A loop glutamate, flanked by a tyrosine and an arginine, sits at the heart of the site where an antibody Fv meets this target, a SpoIIAA-like protein from Ekhidna. All structures and binding effects described here are computed, not measured.

Target sequence: MQGLYTEIHNEKEIVVIDYSIVPHELEFDLMKYSLEYITKYERTSALVLEIISRVKLKQEILDYFPQYFDEIKGHVKRWGSVGFGKLIFKEMIDTKLITPRPGENRNIDWFETKEEALEFLIQDYQ

Starting Fv: VH: QVQLVQSGAEVKKPGASVKVSCKASGYTFTDFYIHWVRQAPGQGLEWMGYIDPEDSETKYNEKFKGKATMTSDTSASTAYMELSSLRSDDTAVYYCARIKEGGPRTFFYWGQGTTVTVSS VL: DIVMTQSPSTLSASVGDRVTITCKASQSISYFVAWYQQKPGKAPKLLISDASKLQSGVPSRFSGSGSGTEFTLTISSLQPDDFATYFCQQYYTISTTFGQGTKLEIK

Structure prediction before any mutation:
């Protein structure tokens, strides 16, 4: 599906969920497609780059995101959002729709640029 | 770099057991499953199952339940597969394999293979 | 289990030929297919994932296509290094399965 593809950086595969290249009416379809794709990954193995180009997403995406996140997170090693992803996650935390784990290895973060997000995703912990 | 190094060839009699080892290096052993794949002489590849070294969870191909037992030793960064009650049709090359970092459930890294020969 | 059926079982071809190997799944598996190359006495080498995504370092003469139940591996201009056995793999289910293999021989 357009909007879901992979890139290779530093010998690591990055799953890209790119909302910036799909029409607004296909955003929920992309979300569902990414769920099917990533939930076939081994536990805590996927490196995910999410690119959000709109301040306002479709309400059905926002309504579904807590369930989506609960289902997908177990398959994800690191998740990096670029663009307006920070605003969306911040609102969900502020409204208690999701609860980040306190204090430990953060495996989800928000970035201003794709390059910063990729650095986070490919980093070796050691 | 990532390496999977397997134990050497084995020749066994029917009814015996064999334990194949797969020593991992170049990465954090508990971050990835170790899969086992067999290849009988002149035949294709068969997935046997995996072990998750972090919690010792296993998944077996139904064909090999009761035949294969997969374990790991995290302090030695080594996965093991034991075959019990060997028969001549267990003669095969046995591979361990791992996914690429960030990749789907496809096998990018392979051990060199361990030949197990069962003959009377 | 999902059965992956490859055809042909053996393929004889000459350097420079275009060759096509087909893999058919016993049910729809979307695009969750990989292709491997194996030379005698060696472990398999991953060539293609997600039906069409070429792995880094694999020559561009290799390509994959298909979705649903039918998938192809194509070598556009066969080279001497390409004589080997090729396997498809489905990873739609946790219990992943391989095709029986296609041996590509020099004519």
């Amino acid at each position: 599906m357009q909007g879901l593809y992979t890139e290779i950086h530093n010998e690591k595969e990055i799953v890209v969920i790119d909302y910036s290249i799909v029409p607004h009416e296909l955003e929920f379809d992309l979300m569902k497609y990414s769920l099917e794709y990533i939930t076939k990954y081994e536990r805590t193995s996927a490196l995910v780059l999410e690119i959000i180009s709109r301040v306002k997403l479709k309400q059905e995406i926002l309504d579904y995101f807590p369930q989506y996140f609960d289902e997908i997170k177990g398959h994800v090693k690191r998740w990096g959002s670029v663009g307006f992803g920070k605003l969306i996650f911040k609102e969900m935390i502020d409204t208690k729709l999701i609860t980040p784990r306190p204090g430990e290895n953060r495996n989800i973060d928000w970035f201003e640029t794709k390059e910063e997000a990729l650095e986070f995703l490919i980093q070796d912990y050691q | 770099q990532v390496q999977l190094v397997q134990s050497g060839a084995e020749v066994k009699k029917p009814g015996a057991s064999v334990k194949v080892s797969c020593k991992a290096s170049g990465y954090t052993f508990t971050d990835f499953y170790i899969h086992w794949v067999r290849q009988a002489p002149g035949q294709g590849l068969e997935w046997m199952g995996y072990i998750d070294p972090e919690d010792s969870e296993t998944k077996y191909n139904e064909k090999f339940k009761g035949k294969a037992t997969m374990t790991s030793d995290t302090s030695a960064s080594t996965a093991y597969m034991e075959l019990s009650s060997l028969r001549s049709d267990d003669t095969a090359v046995y591979y361990c394999a791992r996914i690429k970092e960030g990749g789907p459930r496809t096998f990018f890294y392979w051990g060199q293979g361990t030949t197990v020969t069962v003959s009377s | 289990d999902i059965v992956m059926t490859q055809s042909p079982s053996t393929l004889s071809a000459s350097v420079g030929d275009r060759v096509t190997i087909t893999c058919k799944a016993s049910q729809s598996i979307s695009y969750f297919v990989a292709w491997y190359q194996q030379k005698p006495g060696k472990a398999p080498k991953l060539l293609i994932s997600d039906a069409s995504k070429l792995q880094s370092g694999v020559p561009s003469r290799f390509s994959g296509s298909g979705s649903g139940t039918e998938f192809t591996l194509t070598i556009s201009s066969l080279q001497p290094d390409d004589f080997a056995t090729y396997f498809c793999q489905q990873y739609y289910t946790i219990s992943t399965t391989f095709g029986q293999g296609t041996k590509l021989e020099i004519k």

Numbering runs sequentially along each chain. Each mutant is made from the incumbent, the best design so far, and compared with it.

What does heavy-chain H35N do, given that His35 in CDR-H1 hydrogen-bonds to target Glu42?

Prediction: It is expected to reduce affinity. Asn35 only grazes Glu42, probably because it is too short to keep the bond, and light-chain Tyr31 loses its packing against target Tyr37.

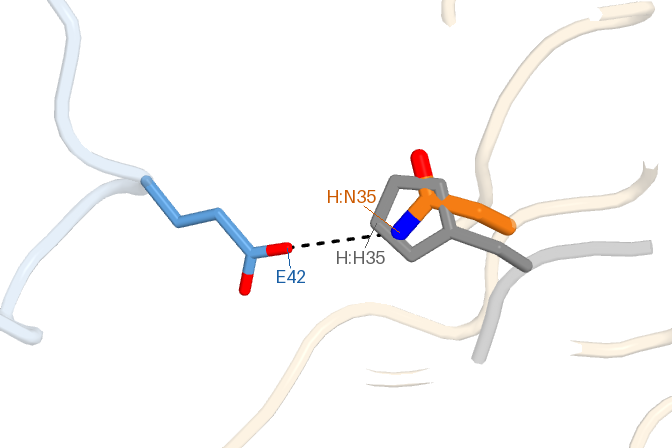
Heavy-chain H35N beside target Glu42, with the old side chain gray, the new one orange and the target blue. Only one of the repeated predictions is pictured each time, with dashes for its possible hydrogen bonds; the discussion ignores those that don't recur across predictions.

How do heavy-chain G103V and light-chain S56Y fare together? Gly103 in CDR-H3 brushes target Glu13 and Tyr41, while Ser56 in CDR-L2 makes no lasting target contact.

Prediction: Computed binding goes down sharply, and no reliable pose emerges. Valine may crowd the interface or strain the loop, but the two replacements cannot be separated here.

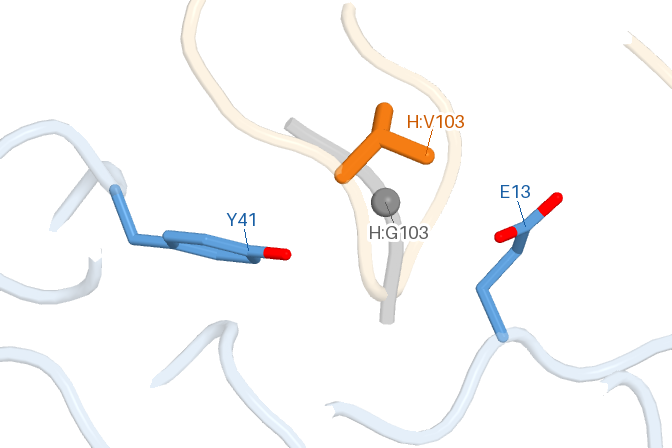
Heavy-chain G103V with target Glu13 and Tyr41.

What if heavy-chain H35E puts glutamate in place of the histidine bonded to target Glu42?

Prediction: This is predicted to be severely damaging, leaving the binding mode uncertain. Facing carboxylates would repel, which could explain why glutamate fares worse than neutral asparagine.

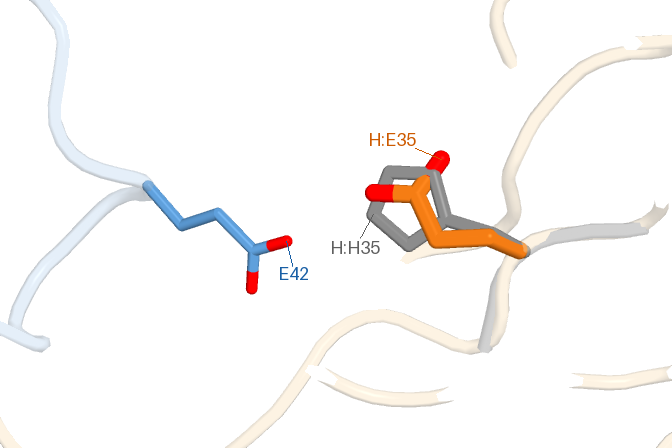
Heavy-chain H35E laid onto the incumbent's pose, beside target Glu42.

What follows from heavy-chain E101D in CDR-H3? Glu101 forms salt bridges with target Lys12 and Lys77, shares a backbone hydrogen bond with Glu13, and lies near Asp124.

Prediction: The replacement is expected to enhance affinity, and this mutant becomes the incumbent. Asp101 keeps the Lys12 and Glu13 contacts and gives up Lys77, but no longer sits close to Asp124, so the shorter side chain may relieve repulsion. Heavy-chain Asp31 also gains packing against target Tyr125, and heavy-chain Glu57 a salt bridge to target Arg43.

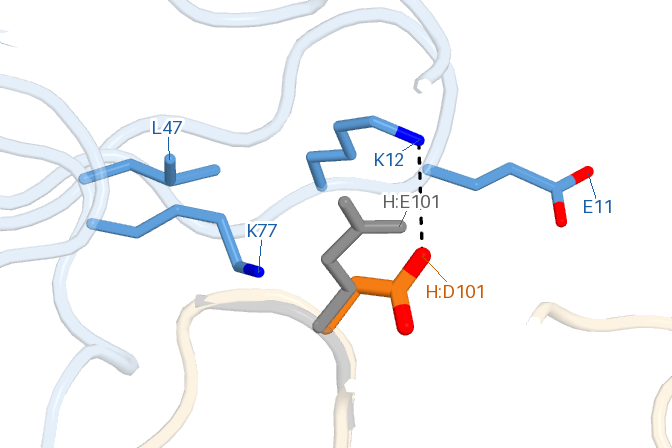
Heavy-chain E101D among target Glu11, Lys12, Leu47 and Lys77.

How does heavy-chain Y33F compare? This CDR-H1 tyrosine rests against target Glu42 and Arg43 and hydrogen-bonds to the Arg43 backbone.

Prediction: Computed binding goes down steeply. Phe33 keeps the packing but loses the hydrogen bond, suggesting that the hydroxyl is an important anchor. Light-chain Tyr31 also stops packing against the target's own Tyr33.

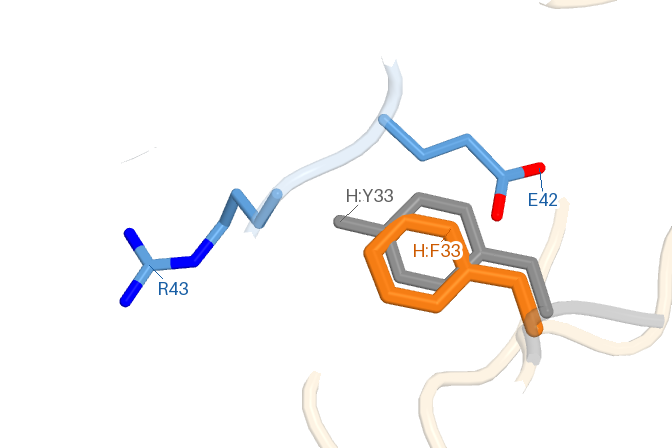
Heavy-chain Y33F with target Glu42 and Arg43.

What happens when heavy-chain G103A and R105K are combined in CDR-H3? Gly103 skims target Glu13 and Tyr41, while Arg105 hydrogen-bonds to the backbone of target Lys40 and lies against Glu42.

Prediction: The pair is expected to reduce affinity greatly, and the complex cannot be modelled with confidence. Alanine may not fit where glycine did, or lysine may not reproduce arginine's bonding geometry.

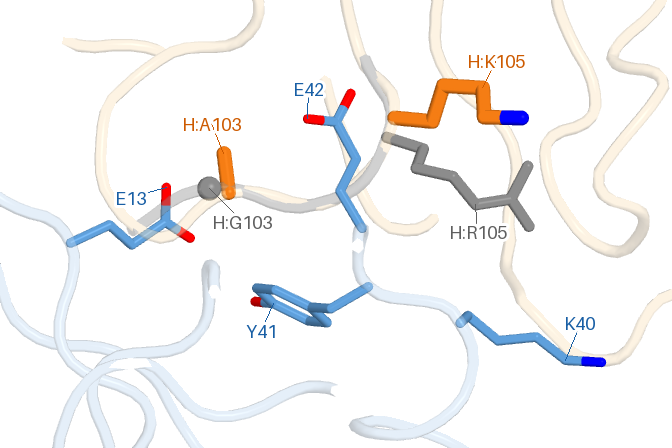
Heavy-chain G103A and R105K laid onto the incumbent's pose, with target Glu13, Lys40, Tyr41 and Glu42.

What about heavy-chain Y33G with I99V? The tyrosine contacts target Glu42 and Arg43, and Ile99 in CDR-H3 also presses against Glu42.

Prediction: This mutant is predicted to be highly damaging and yields no dependable pose. Both replacements remove material around Glu42, plausibly hollowing out its seat, though their separate shares are unknown.

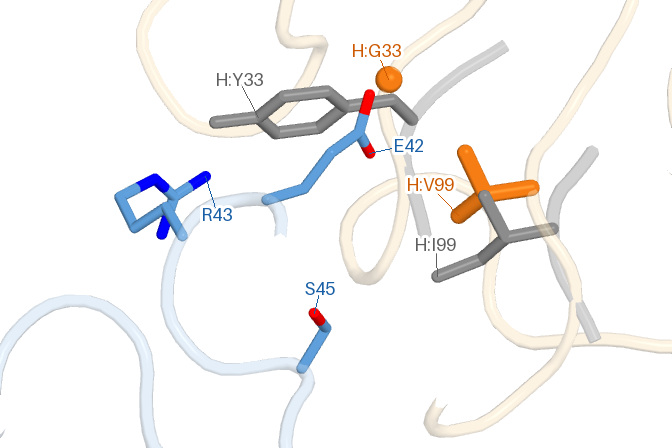
Heavy-chain Y33G and I99V near target Glu42, Arg43 and Ser45.

What does heavy-chain K100R change, where Lys100 in CDR-H3 makes only glancing contact with target Ile8, Glu11 and Glu13?

Prediction: Computed binding goes up, and K100R joins E101D in the incumbent. Arg100 packs against Ile8 and Glu13, probably because its longer reach and broad guanidinium group cover more surface while keeping a positive charge near the acids. Heavy-chain Asp101 gains packing and a hydrogen bond with target Tyr125, while the contacts gained earlier by heavy-chain Asp31 and Glu57 disappear.

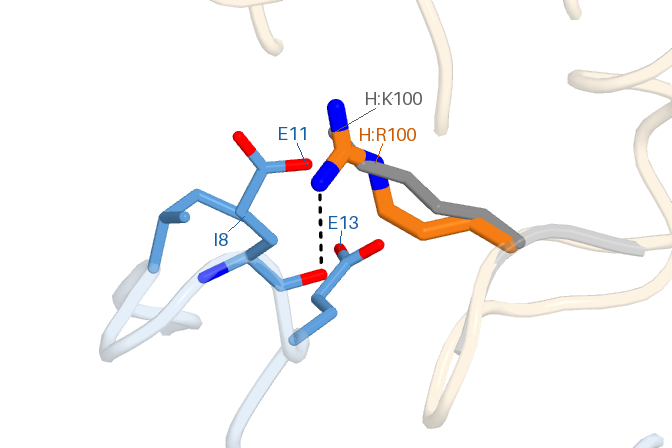
Heavy-chain K100R with target Ile8, Glu11 and Glu13.

How does heavy-chain G103K fare alone, replacing the glycine that lightly touches target Glu13 and Tyr41?

Prediction: It is expected to reduce affinity severely, with no trustworthy pose. Because this replacement is isolated, it suggests that the position has little room for a long side chain or needs glycine's backbone freedom.

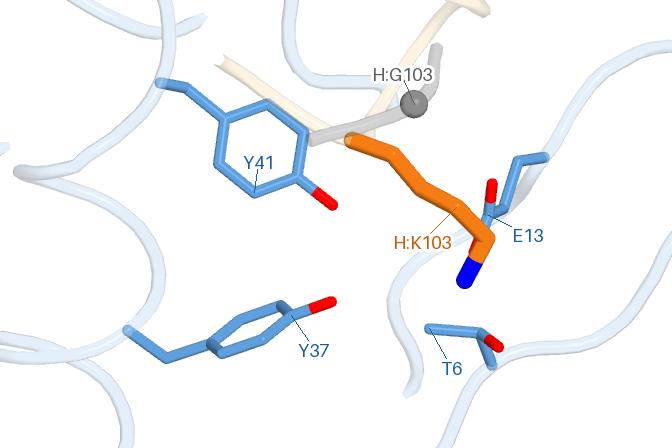
Heavy-chain G103K laid onto the incumbent's pose, with target Thr6, Glu13, Tyr37 and Tyr41.

And if heavy-chain G103K comes with R100H, which replaces the arginine lying against target Ile8 and Glu13?

Prediction: Computed binding again goes far down, and the pose is unresolved. G103K suffices for such a loss, so little can be concluded about histidine.

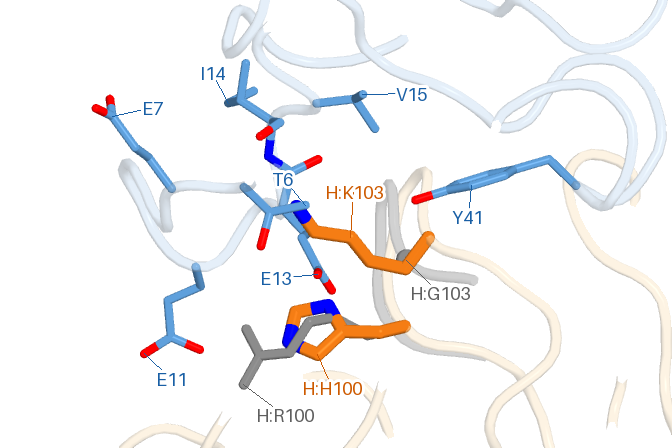
Heavy-chain R100H and G103K laid onto the incumbent's pose, with target residues including Glu11, Glu13 and Tyr41.

What is the effect of heavy-chain R105L, at the arginine that bonds to the target's Lys40 backbone and leans on Glu42?

Prediction: Leucine is predicted to be damaging. It scarcely reaches either residue, and its inability to form the side-chain hydrogen bond is a likely cause. Light-chain Tyr31 also loses packing against target Tyr33 and Tyr37, although heavy-chain Glu57 regains its bridge to target Arg43.

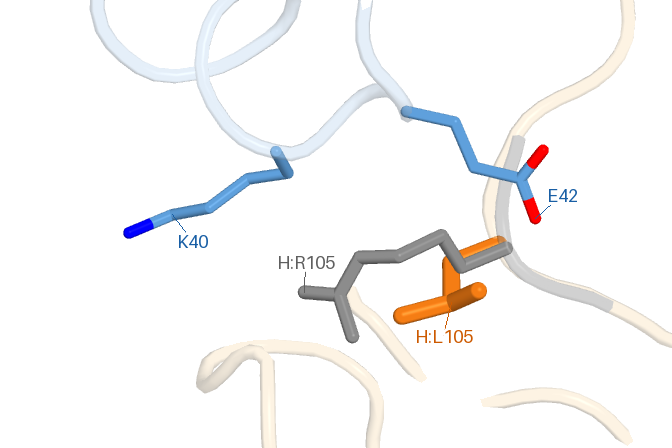
Heavy-chain R105L beside target Lys40 and Glu42.

Where does light-chain Y31A rank, given that Tyr31 in CDR-L1 lies against Tyr33 and Tyr37 on a target helix?

Prediction: It is predicted to be tolerated, with no clear change, and the incumbent stays. Ala31 makes no persistent target contact, so the ring's packing apparently contributes little overall.

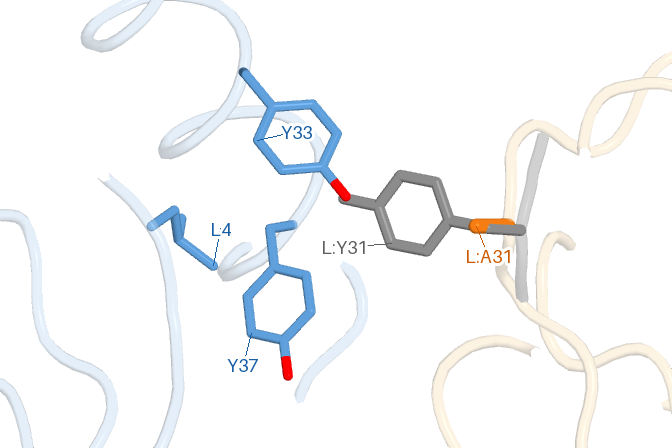
Light-chain Y31A with target Leu4, Tyr33 and Tyr37.

What comes of heavy-chain D55S, when Asp55 in CDR-H2 forms a salt bridge with target Arg43?

Prediction: Computed binding holds about level, and the replacement is not kept. Ser55 loses the contact, but heavy-chain Asp52 also pairs with Arg43, perhaps making this bridge dispensable.

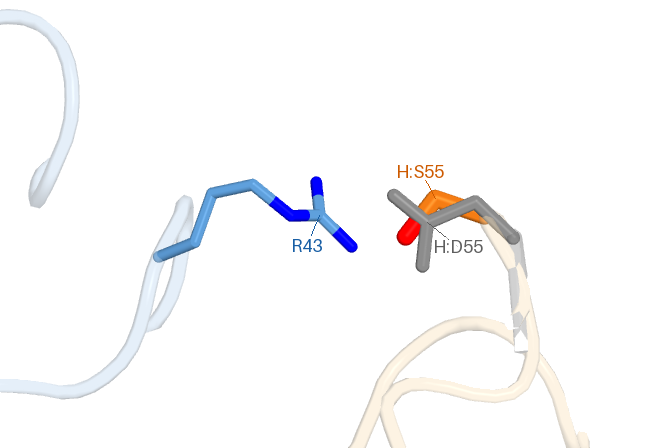
Heavy-chain D55S beside target Arg43.

How does heavy-chain I99M perform, in place of the isoleucine pressed against target Glu42?

Prediction: Methionine is expected to reduce affinity. It still packs against Glu42, so the local contacts do not explain the result. Elsewhere, heavy-chain Asp31 loses its salt bridge to target Lys77, which may contribute.

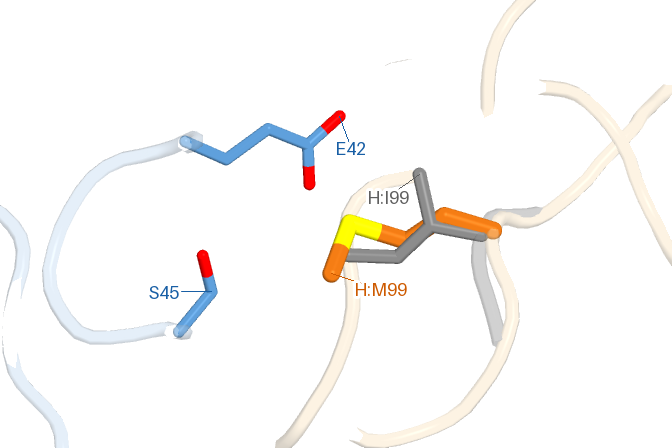
Heavy-chain I99M with target Glu42 and Ser45.

What results from heavy-chain D52Y with light-chain Y31I? Asp52 in CDR-H2 forms a salt bridge with target Arg43, and Tyr31 rests on target Tyr33 and Tyr37.

Prediction: The pair is predicted to be advantageous, and both enter the incumbent. Tyr52 packs against Arg43, while Ile31 only brushes the two tyrosines. Arg43 also gains a hydrogen bond from heavy-chain Tyr33 and a salt bridge from heavy-chain Glu57. An aromatic face may suit this arginine when nearby acids balance its charge, but neither replacement is tested alone.

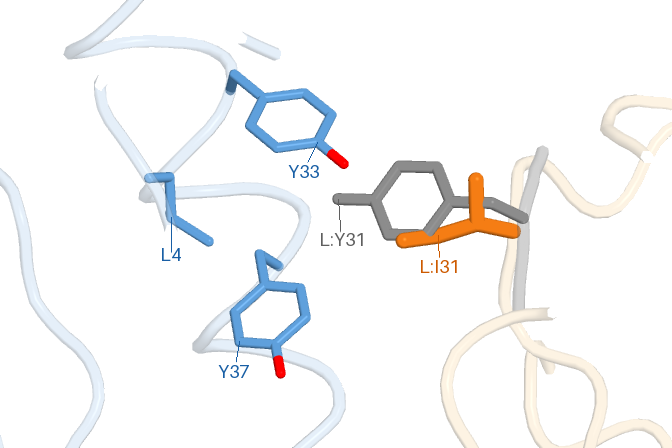
Light-chain Y31I with target Leu4, Tyr33 and Tyr37.

What does heavy-chain F32M do in CDR-H1, where Phe32 just grazes target Lys77?

Prediction: Computed binding is essentially unchanged, and the incumbent stands. Met32 and heavy-chain Asp31 both gain packing against target Tyr125, to no evident benefit.

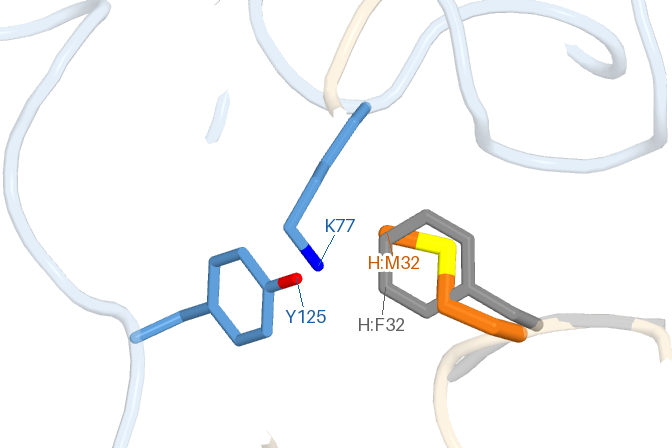
Heavy-chain F32M near target Lys77 and Tyr125.

The best design overall carries heavy-chain D52Y, K100R and E101D with light-chain Y31I. Its interface is confidently modelled, and its predicted binding is far better than that of the starting Fv.

Final Fv: VH: QVQLVQSGAEVKKPGASVKVSCKASGYTFTDFYIHWVRQAPGQGLEWMGYIYPEDSETKYNEKFKGKATMTSDTSASTAYMELSSLRSDDTAVYYCARIRDGGPRTFFYWGQGTTVTVSS VL: DIVMTQSPSTLSASVGDRVTITCKASQSISIFVAWYQQKPGKAPKLLISDASKLQSGVPSRFSGSGSGTEFTLTISSLQPDDFATYFCQQYYTISTTFGQGTKLEIK

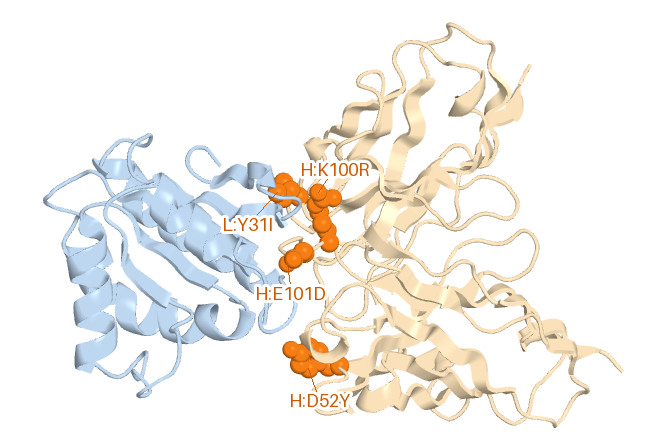
The final complex, with the target pale blue, the binder pale orange and the side chains that differ from the start as orange spheres.

The predictions favor a binder that encloses the target's Glu42 and Arg43. On the heavy chain, that means hydrogen bonds from Tyr33, His35 and Arg105, with branched Ile99 against the glutamate. Around the arginine, the best design places aromatic Tyr52 and acidic Asp55 and Glu57, though Asp55 appears dispensable when position 52 is aspartate. Toward the target strands bearing Ile8, Lys12 and Glu13, heavy-chain Arg100 and the short acid Asp101 are preferred. Light-chain Phe32, Asp50, Lys53 and Tyr92 cover target Thr6, Tyr37 and Lys40 in the model but are untested, while light-chain position 31 needs no ring.

On the heavy chain, the predictions favor keeping Gly103, and they argue against removing the Tyr33 hydroxyl, placing an acid or a short amide at position 35, or using methionine at 99 or leucine at 105.